Q: How does a nanobody grip a surface where greasy and aromatic side chains lie among acids and amides? That is the problem posed by this site on an oxidoreductase FAD/NAD(P)-binding domain-containing protein from Vibrio sp. 99-8-1.

Target: MPCSNRFQIEQNLFSKDQQTLVHAVRHFEDLVYQNEINQLLSKHPGKFKYVPIVSRETIDGMLSGRIPQLLNNRELEKAACLQLNKDQSFIYLCGNPDMVKSTSTTLNQLGFQKHRRSKTGHFSSENYWERKA

Starting nanobody: QVQLVESGGGLVQAGASLRLSCAASGSIDDYQNNAFGWYRQAPGKQRELVAAIINKDDKTNYADSVKGRFTISRDRAKNMVYLQMNSLKPEDTAVYYCNFMGQRGPLIHISWGQGTQVTVSS

A model of the two together, with the target as the first chain:
Amino acid sequence: MPCSNRFQIEQNLFSKDQQTLVHAVRHFEDLVYQNEINQLLSKHPGKFKYVPIVSRETIDGMLSGRIPQLLNNRELEKAACLQLNKDQSFIYLCGNPDMVKSTSTTLNQLGFQKHRRSKTGHFSSENYWERKA
Amino acid sequence: QVQLVESGGGLVQAGASLRLSCAASGSIDDYQNNAFGWYRQAPGKQRELVAAIINKDDKTNYADSVKGRFTISRDRAKNMVYLQMNSLKPEDTAVYYCNFMGQRGPLIHISWGQGTQVTVSS
């Protein structure tokens, strides 16, 4: 199943009491009509924050722009009411290759390391560009 | 917060019609961009979108399996959302949930109703 552009944060890894999904879409309607996101939200009611980024509309109070920029200027943390912390946060990336690469680079510059079999890290990523129908 | 209460479910024969109602209350006007929807969940299956209506312009969307048979609508004065279900089939059997999705600040808030059972017998 192809993944949408998303940035999921597991905060407070010890208690797992809060998760935040940051989801980049083109239009507000894409949030409403996307069955995948609503299925994810129904599995985790009450402990799950959903922060959209809407890239092709200007909507009062809603994030726009690219995830790497919003990480660097701290607008993502502000909107999600959280602080990314290597000791407390784990980040899951999923989406198109350009978003995953640029966001990974930004996370590295902020001191986060990709999780690997040989070395524990602070984020992991998936790329579904070869996904079959 | 937005509270949702579904009603109108029941047992009907295949080919029959049924209208589900969802009474919405609470701070609906606090949400700048929002939508109502109907989802359903059959035993052993994941909850799936049936129909949605965007509050701003009443634009609608339907699952392929219900197009032409189901109609979502609103009564804005009563804060009601309806699902008219015609030509019901046994595969429409599920718990139907009313859903609200709305923007408040930078966050999307989601509310669900308790669900109402629809059973379609042959």
């Amino acid at each position: 199943m192809p993944c949408s552009n998303r940035f999921q944060i597991e905060q407070n890894l010890f208690s797992k009491d809060q998760q935040t999904l940051v989801h980049a879409v083109r239009h507000f309607e894409d949030l409403v009509y996307q069955n995948e996101i609503n299925q994810l939200l129904s599995k985790h009611p009450g402990k799950f924050k959903y922060v959209p980024i809407v890239s092709r509309e200007t909507i009062d109070g809603m994030l726009s722009g690219r995830i790497p920029q919003l990480l660097n200027n701290r607008e993502l943390e502000k909107a999600a009411c959280l602080q990314l912390n290597k000791d407390q946060s784990f980040i899951y990336l999923c989406g198109n290759p350009d978003m995953v690469k640029s966001t990974s680079t930004t996370l590295n510059q902020l001191g986060f390391q990709k999780h690997r079999r040989s070395k524990t890290g602070h984020f992991s990523s998936e790329n579904y560009w070869e996904r079959k129908a | 917060q937005v509270q949702l209460v579904e009603s109108g479910g029941g047992l009907v024969q295949a080919g029959a019609s049924l209208r589900l109602s969802c009474a919405a209350s609470g701070s609906i006007d606090d949400y700048q961009n929002n939508a109502f929807g109907w989802y359903r969940q059959a035993p052993g299956k994941q909850r799936e979108l049936v129909a949605a209506i965007i509050n701003k312009d009443d634009k609608t969307n339907y699952a392929d399996s219900v197009k032409g048979r189901f109609t979502i609508s609103r009564d804005r004065a009563k804060n009601m959302v309806y699902l008219q279900m015609n030509s019901l089939k046994p595969e429409d059997t599920a718990v139907y949930y009313c859903n609200f999705m709305g923007q408040r600040g930078p966050l999307i808030h989601i509310s669900w109703g308790q669900g109402t059972q629809v059973t379609v017998s042959s």

A: It has to cover the nonpolar parts without stranding the polar ones. All structures and binding outcomes here are computed, and no experiment supports them. Numbering is sequential along each chain, with no antibody scheme. Each step mutates the parent sequence, meaning the best binder so far.

Q: The first step is I108S, in CDR3. What does the isoleucine touch?

A: It lies against target L31, Y50 and P52, and its backbone hydrogen-bonds to that of Y50. Serine is predicted to impair binding. The model finds no reliable placement, probably because a small hydroxyl side chain leaves this nonpolar patch uncovered.

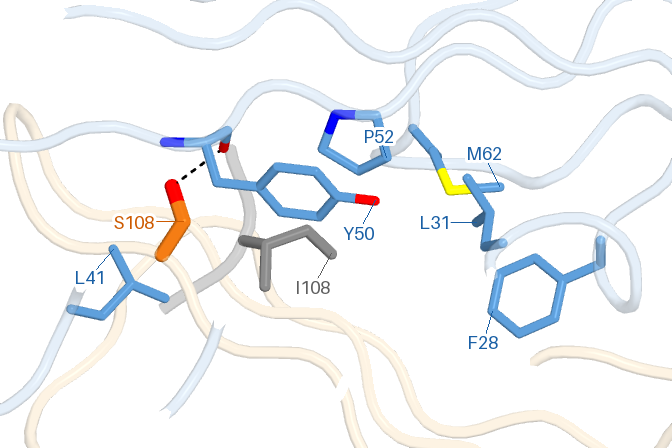
I108S near target L31, Y50 and P52, with the old side chain gray, the new one orange and target residues blue. These views use one predicted model apiece and draw its polar contacts as dashes; the text counts only contacts that most of the models share.

Q: What about Q32G/K56R/H109D?

A: In CDR1, Q32 grazes target D60, while K56 in CDR2 and H109 in CDR3 have no stable partners. Predicted affinity rises sharply, and this becomes the parent sequence. R56 forms a salt bridge with target E57, and framework W112 gains contact with target N38. G32 and D109 make no lasting contact, so arginine's broad, charged tip is the likeliest contributor, though it is not tested alone.

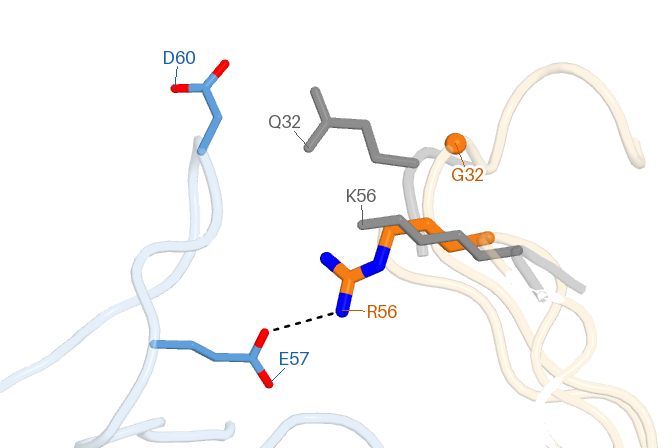
K56R and Q32G with target E57 and D60.

Q: And I54L/R56K/I110A?

A: I54 in CDR2 rests on target E29, R56 pairs with target E57, and I110 in CDR3 meets target L41 and Y50. The combination is predicted to be strongly deleterious, with no convincing complex. Alanine removes nonpolar bulk, leucine shifts a branch and lysine may give up the salt bridge; any of these could matter.

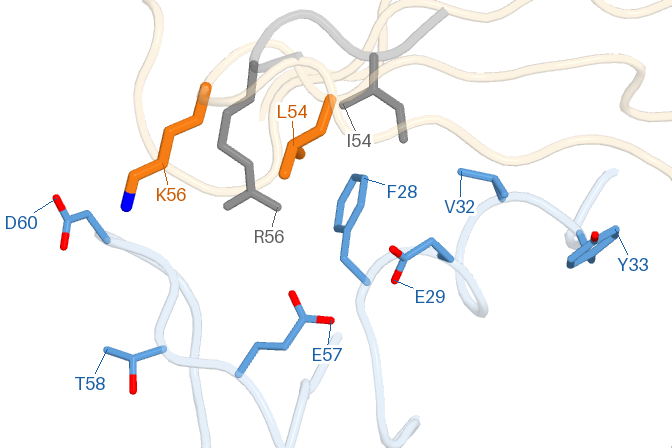
I54L and R56K near target E29, V32, Y33 and E57.

Q: How does I54L/G105E fare?

A: Besides the I54 contact, this involves G105 in CDR3, which brushes target G61 and M62. Predicted affinity falls steeply, and the binder has no well-defined position. Glutamate may crowd a turn that suits glycine, or leucine may fit poorly at 54.

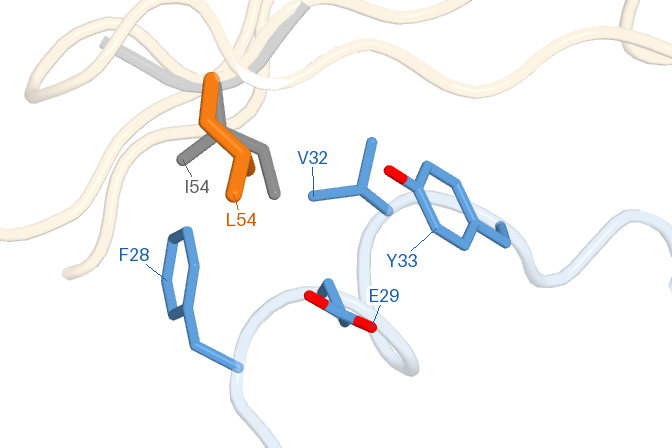
I54L overlaid on the parent's pose, beside target F28, E29, V32 and Y33.

Q: What happens with N61D/M101F/G105S?

A: N61 in CDR2 touches target Y33, M101 in CDR3 covers target L31 and V32, and G105 makes its glancing contact. These mutations are predicted to impair binding severely. No dependable pose emerges. A rigid ring may not fit where flexible methionine does, but the added charge and lost glycine are also suspects.

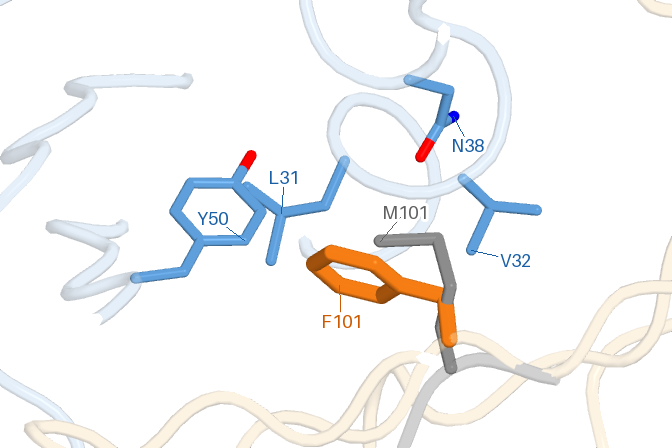
M101F overlaid on the parent's pose, with target L31, V32, N38 and Y50.

Q: What does A52L/I54F do in CDR2?

A: A52 sits against target Y33, and I54 against target E29. There is a large drop in predicted affinity. L52 now touches target V32, F54 touches target F28 and E29, and N61 hydrogen-bonds to target Y33. However, binder A35 and Y39 lose their packing on target V32 and N38, respectively. The bulkier pair may be levering neighbouring residues away.

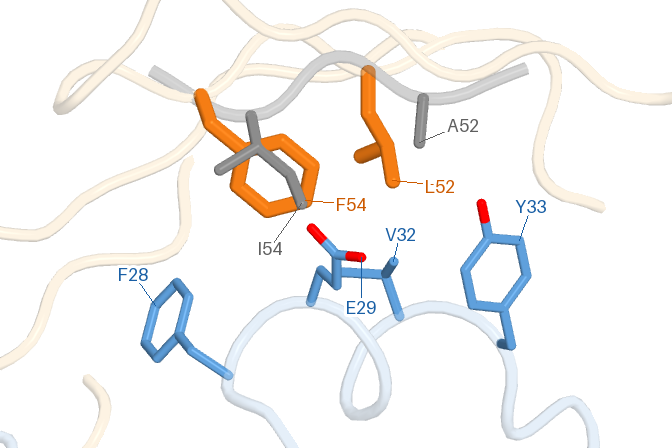
A52L and I54F against target F28, E29, V32 and Y33.

Q: And the two tryptophans of N34W/T60W?

A: N34 in CDR1 only skims target F28, as T60 in CDR2 does target Y33. The pair is predicted to be highly deleterious. The binder cannot be placed with confidence, perhaps because at least one position lacks room for an indole ring.

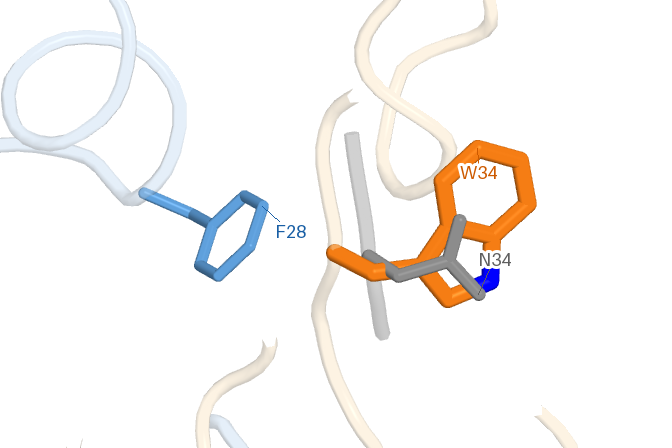
N34W overlaid on the parent's pose, next to target F28.

Q: What comes of G32K/N55S?

A: Neither G32 nor N55, in CDR2, holds a steady contact with the target. This step is predicted to improve binding, and both mutations enter the parent sequence. The new residues also lack stable partners, while A52 loses target Y33 and W112 loses target N38. The contacts do not explain the gain.

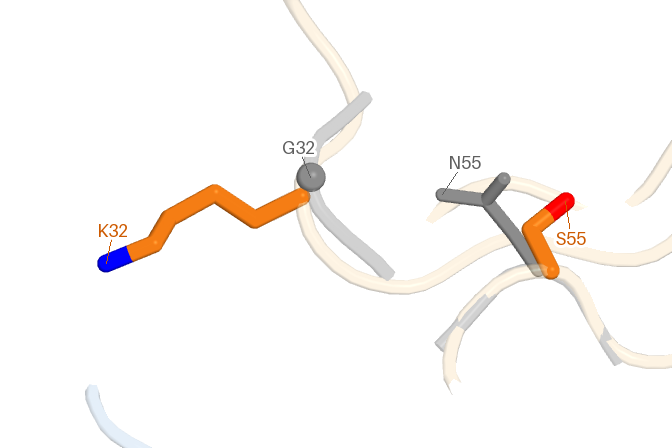
G32K and N55S, with no target residue near enough to draw.

Q: What about K59Y on its own?

A: K59 in CDR2 lies along target E29 and forms a salt bridge with it. With tyrosine, predicted affinity falls a long way and no trustworthy pose remains. The likely cause is that a neutral ring cannot replace lysine's charge beside the carboxylate, though its shape could also interfere.

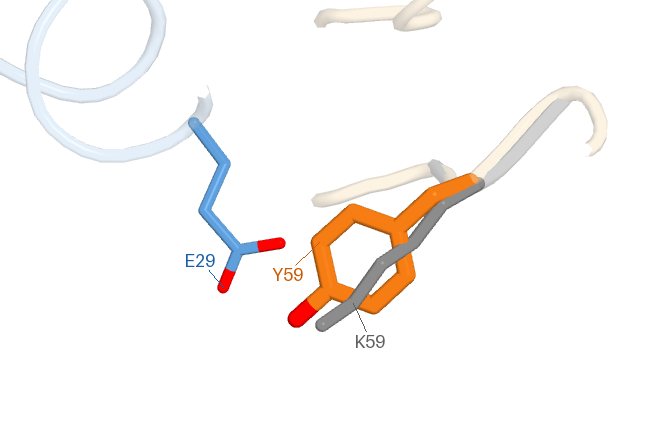
K59Y overlaid on the parent's pose, with target E29.

Q: How does CDR3 take Q103V/G105L?

A: Q103 hydrogen-bonds to the backbone of target D60 and touches target M62, which G105 also brushes. The change is predicted to impair binding greatly. V103 contacts target F28 and M62, and L105 reaches target V51 and P52. Binder K32 and N33 also engage target D60. Yet glutamine's hydrogen bond is gone, and the framework loses packing on target N38 and Q39 and a backbone hydrogen bond to target N35. The binder seems to shift, gaining loop contacts at the framework's expense.

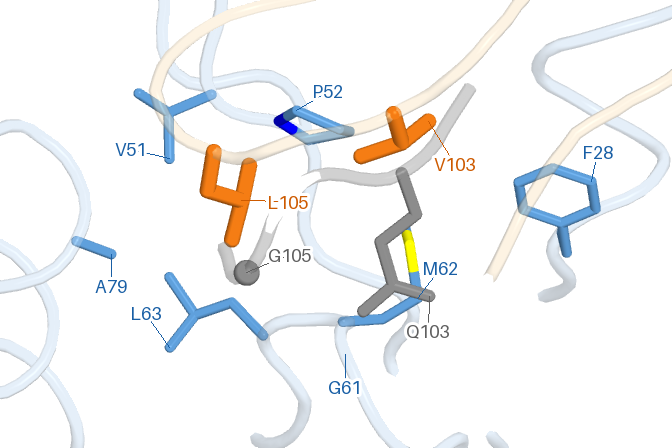
Q103V and G105L among target F28, V51, P52 and M62.

Q: And M101H/I108H?

A: Both original residues touch target L31, with M101 extending to target V32 and I108 to target Y50 and P52. The histidines are predicted to be very deleterious, leaving no credible complex. Polar rings probably suit this greasy surface poorly, in keeping with serine at 108.

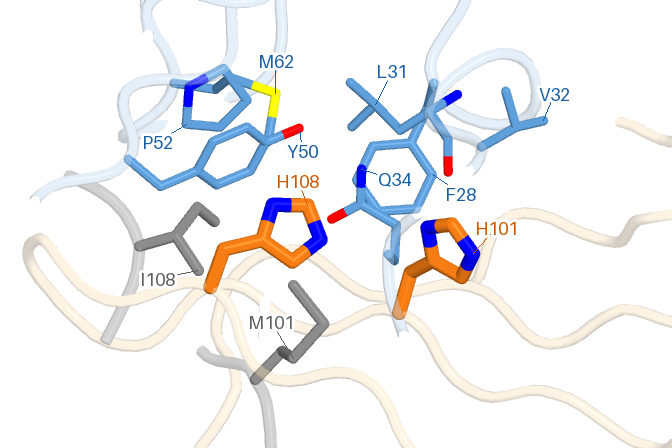
M101H and I108H near target L31, V32, Y50 and P52.

Q: What does N34S/G105I/L107S bring?

A: N34 and G105 touch the target only lightly, while L107 in CDR3 leans on target V51. Predicted affinity falls heavily, and the model settles on no clear arrangement. Losing leucine's nonpolar contact or restricting the loop with a branched residue could each contribute.

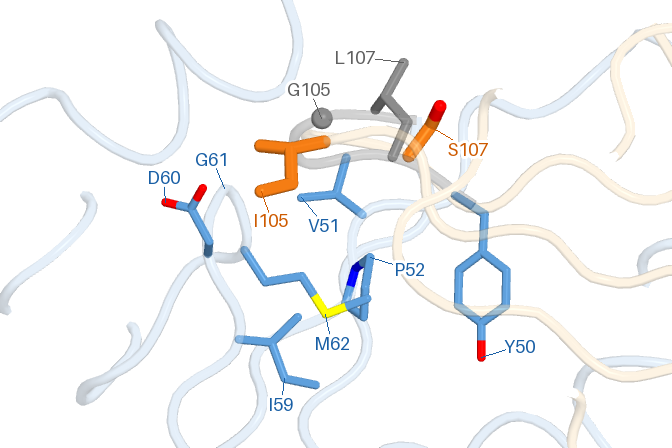
L107S and G105I overlaid on the parent's pose, near target V51, G61 and M62.

Q: What about P106E?

A: P106 in CDR3 rests against target A79. Glutamate is predicted to impair binding substantially, and the pose becomes uncertain. Proline plausibly both shapes the turn and supplies a small nonpolar surface, jobs that a flexible acid would do badly.

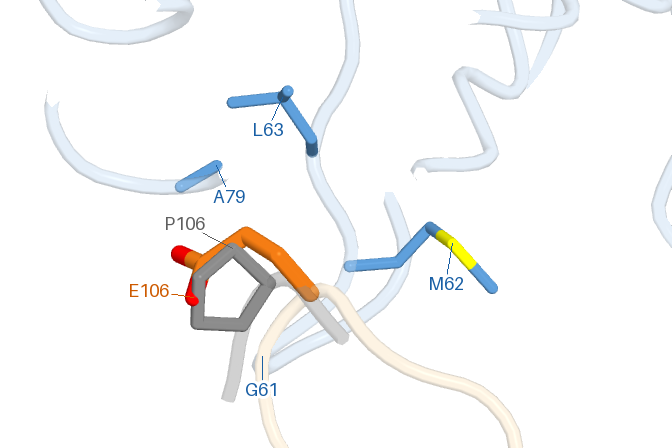
P106E with target G61, M62, L63 and A79.

Q: How does N33R/N34I turn out in CDR1?

A: N33 lies against target F28, which N34 just grazes. This step is predicted to be strongly deleterious. R33 keeps that contact, adds target I59 and forms a salt bridge with target E57, while I34 has no steady partner. K32 pairs with target D60, but R56 loses its bridge to target E57 and K59 its packing on target E29. The new arginine may simply displace R56 from the same acid.

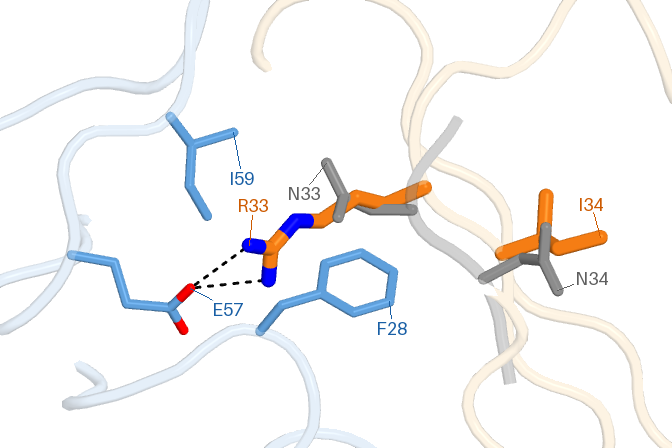
N33R and N34I with target F28, E57 and I59.

Q: And I108L?

A: I108 still covers target L31, Y50 and P52. Leucine is predicted to be beneficial and is carried forward. It keeps those partners and the backbone hydrogen bond. Elsewhere, A52 regains target Y33 and I54 adds target V32 and Y33, while packing is lost between K59 and target E29 and between L107 and target V51. Moving the branch while staying nonpolar may let the whole binder seat better.

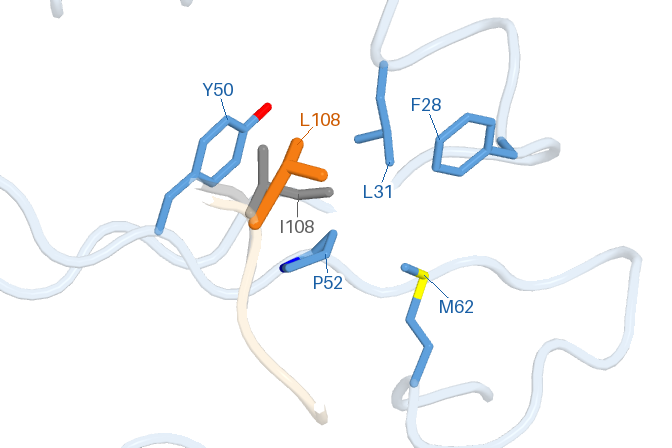
I108L beside target L31, Y50 and P52.

Q: Which design is best overall?

A: The one carrying Q32K/N55S/K56R/I108L/H109D, which has a confidently modelled interface and far higher predicted affinity than the start.

Its sequence: QVQLVESGGGLVQAGASLRLSCAASGSIDDYKNNAFGWYRQAPGKQRELVAAIISRDDKTNYADSVKGRFTISRDRAKNMVYLQMNSLKPEDTAVYYCNFMGQRGPLLDISWGQGTQVTVSS

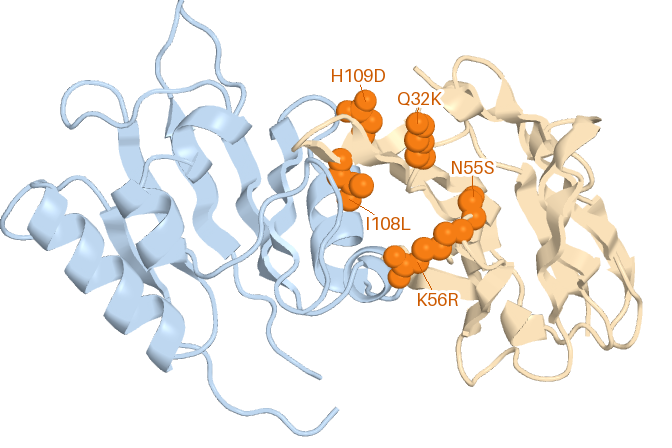
The whole final complex, with the target pale blue, the binder pale orange and side chains that differ from the start as orange spheres.

Q: So what does this target want from a binder?

A: The predictions favor nonpolar cover from CDR3. Leucine at 108 suits target L31, Y50 and P52, and proline at 106 suits target A79. Lysine at 59 supplies a positive partner for target E29. Single mutations support all three choices.

With less direct evidence, they favor arginine at 56 for target E57, methionine at 101 over target L31 and V32, and glutamine at 103 for the backbone of target D60. Small A52 and aliphatic I54 fit around target Y33, while framework Y39, R47 and L49 hydrogen-bond to target N38, Q39 and N35, respectively.

They disfavor polar side chains at 108, an acid at 106 and tyrosine at 59. Every variant replacing G105, I54 or N34 also has lower predicted affinity, though always alongside other mutations. Be wary of added bulk or a competing charge that wins new contacts by displacing existing ones.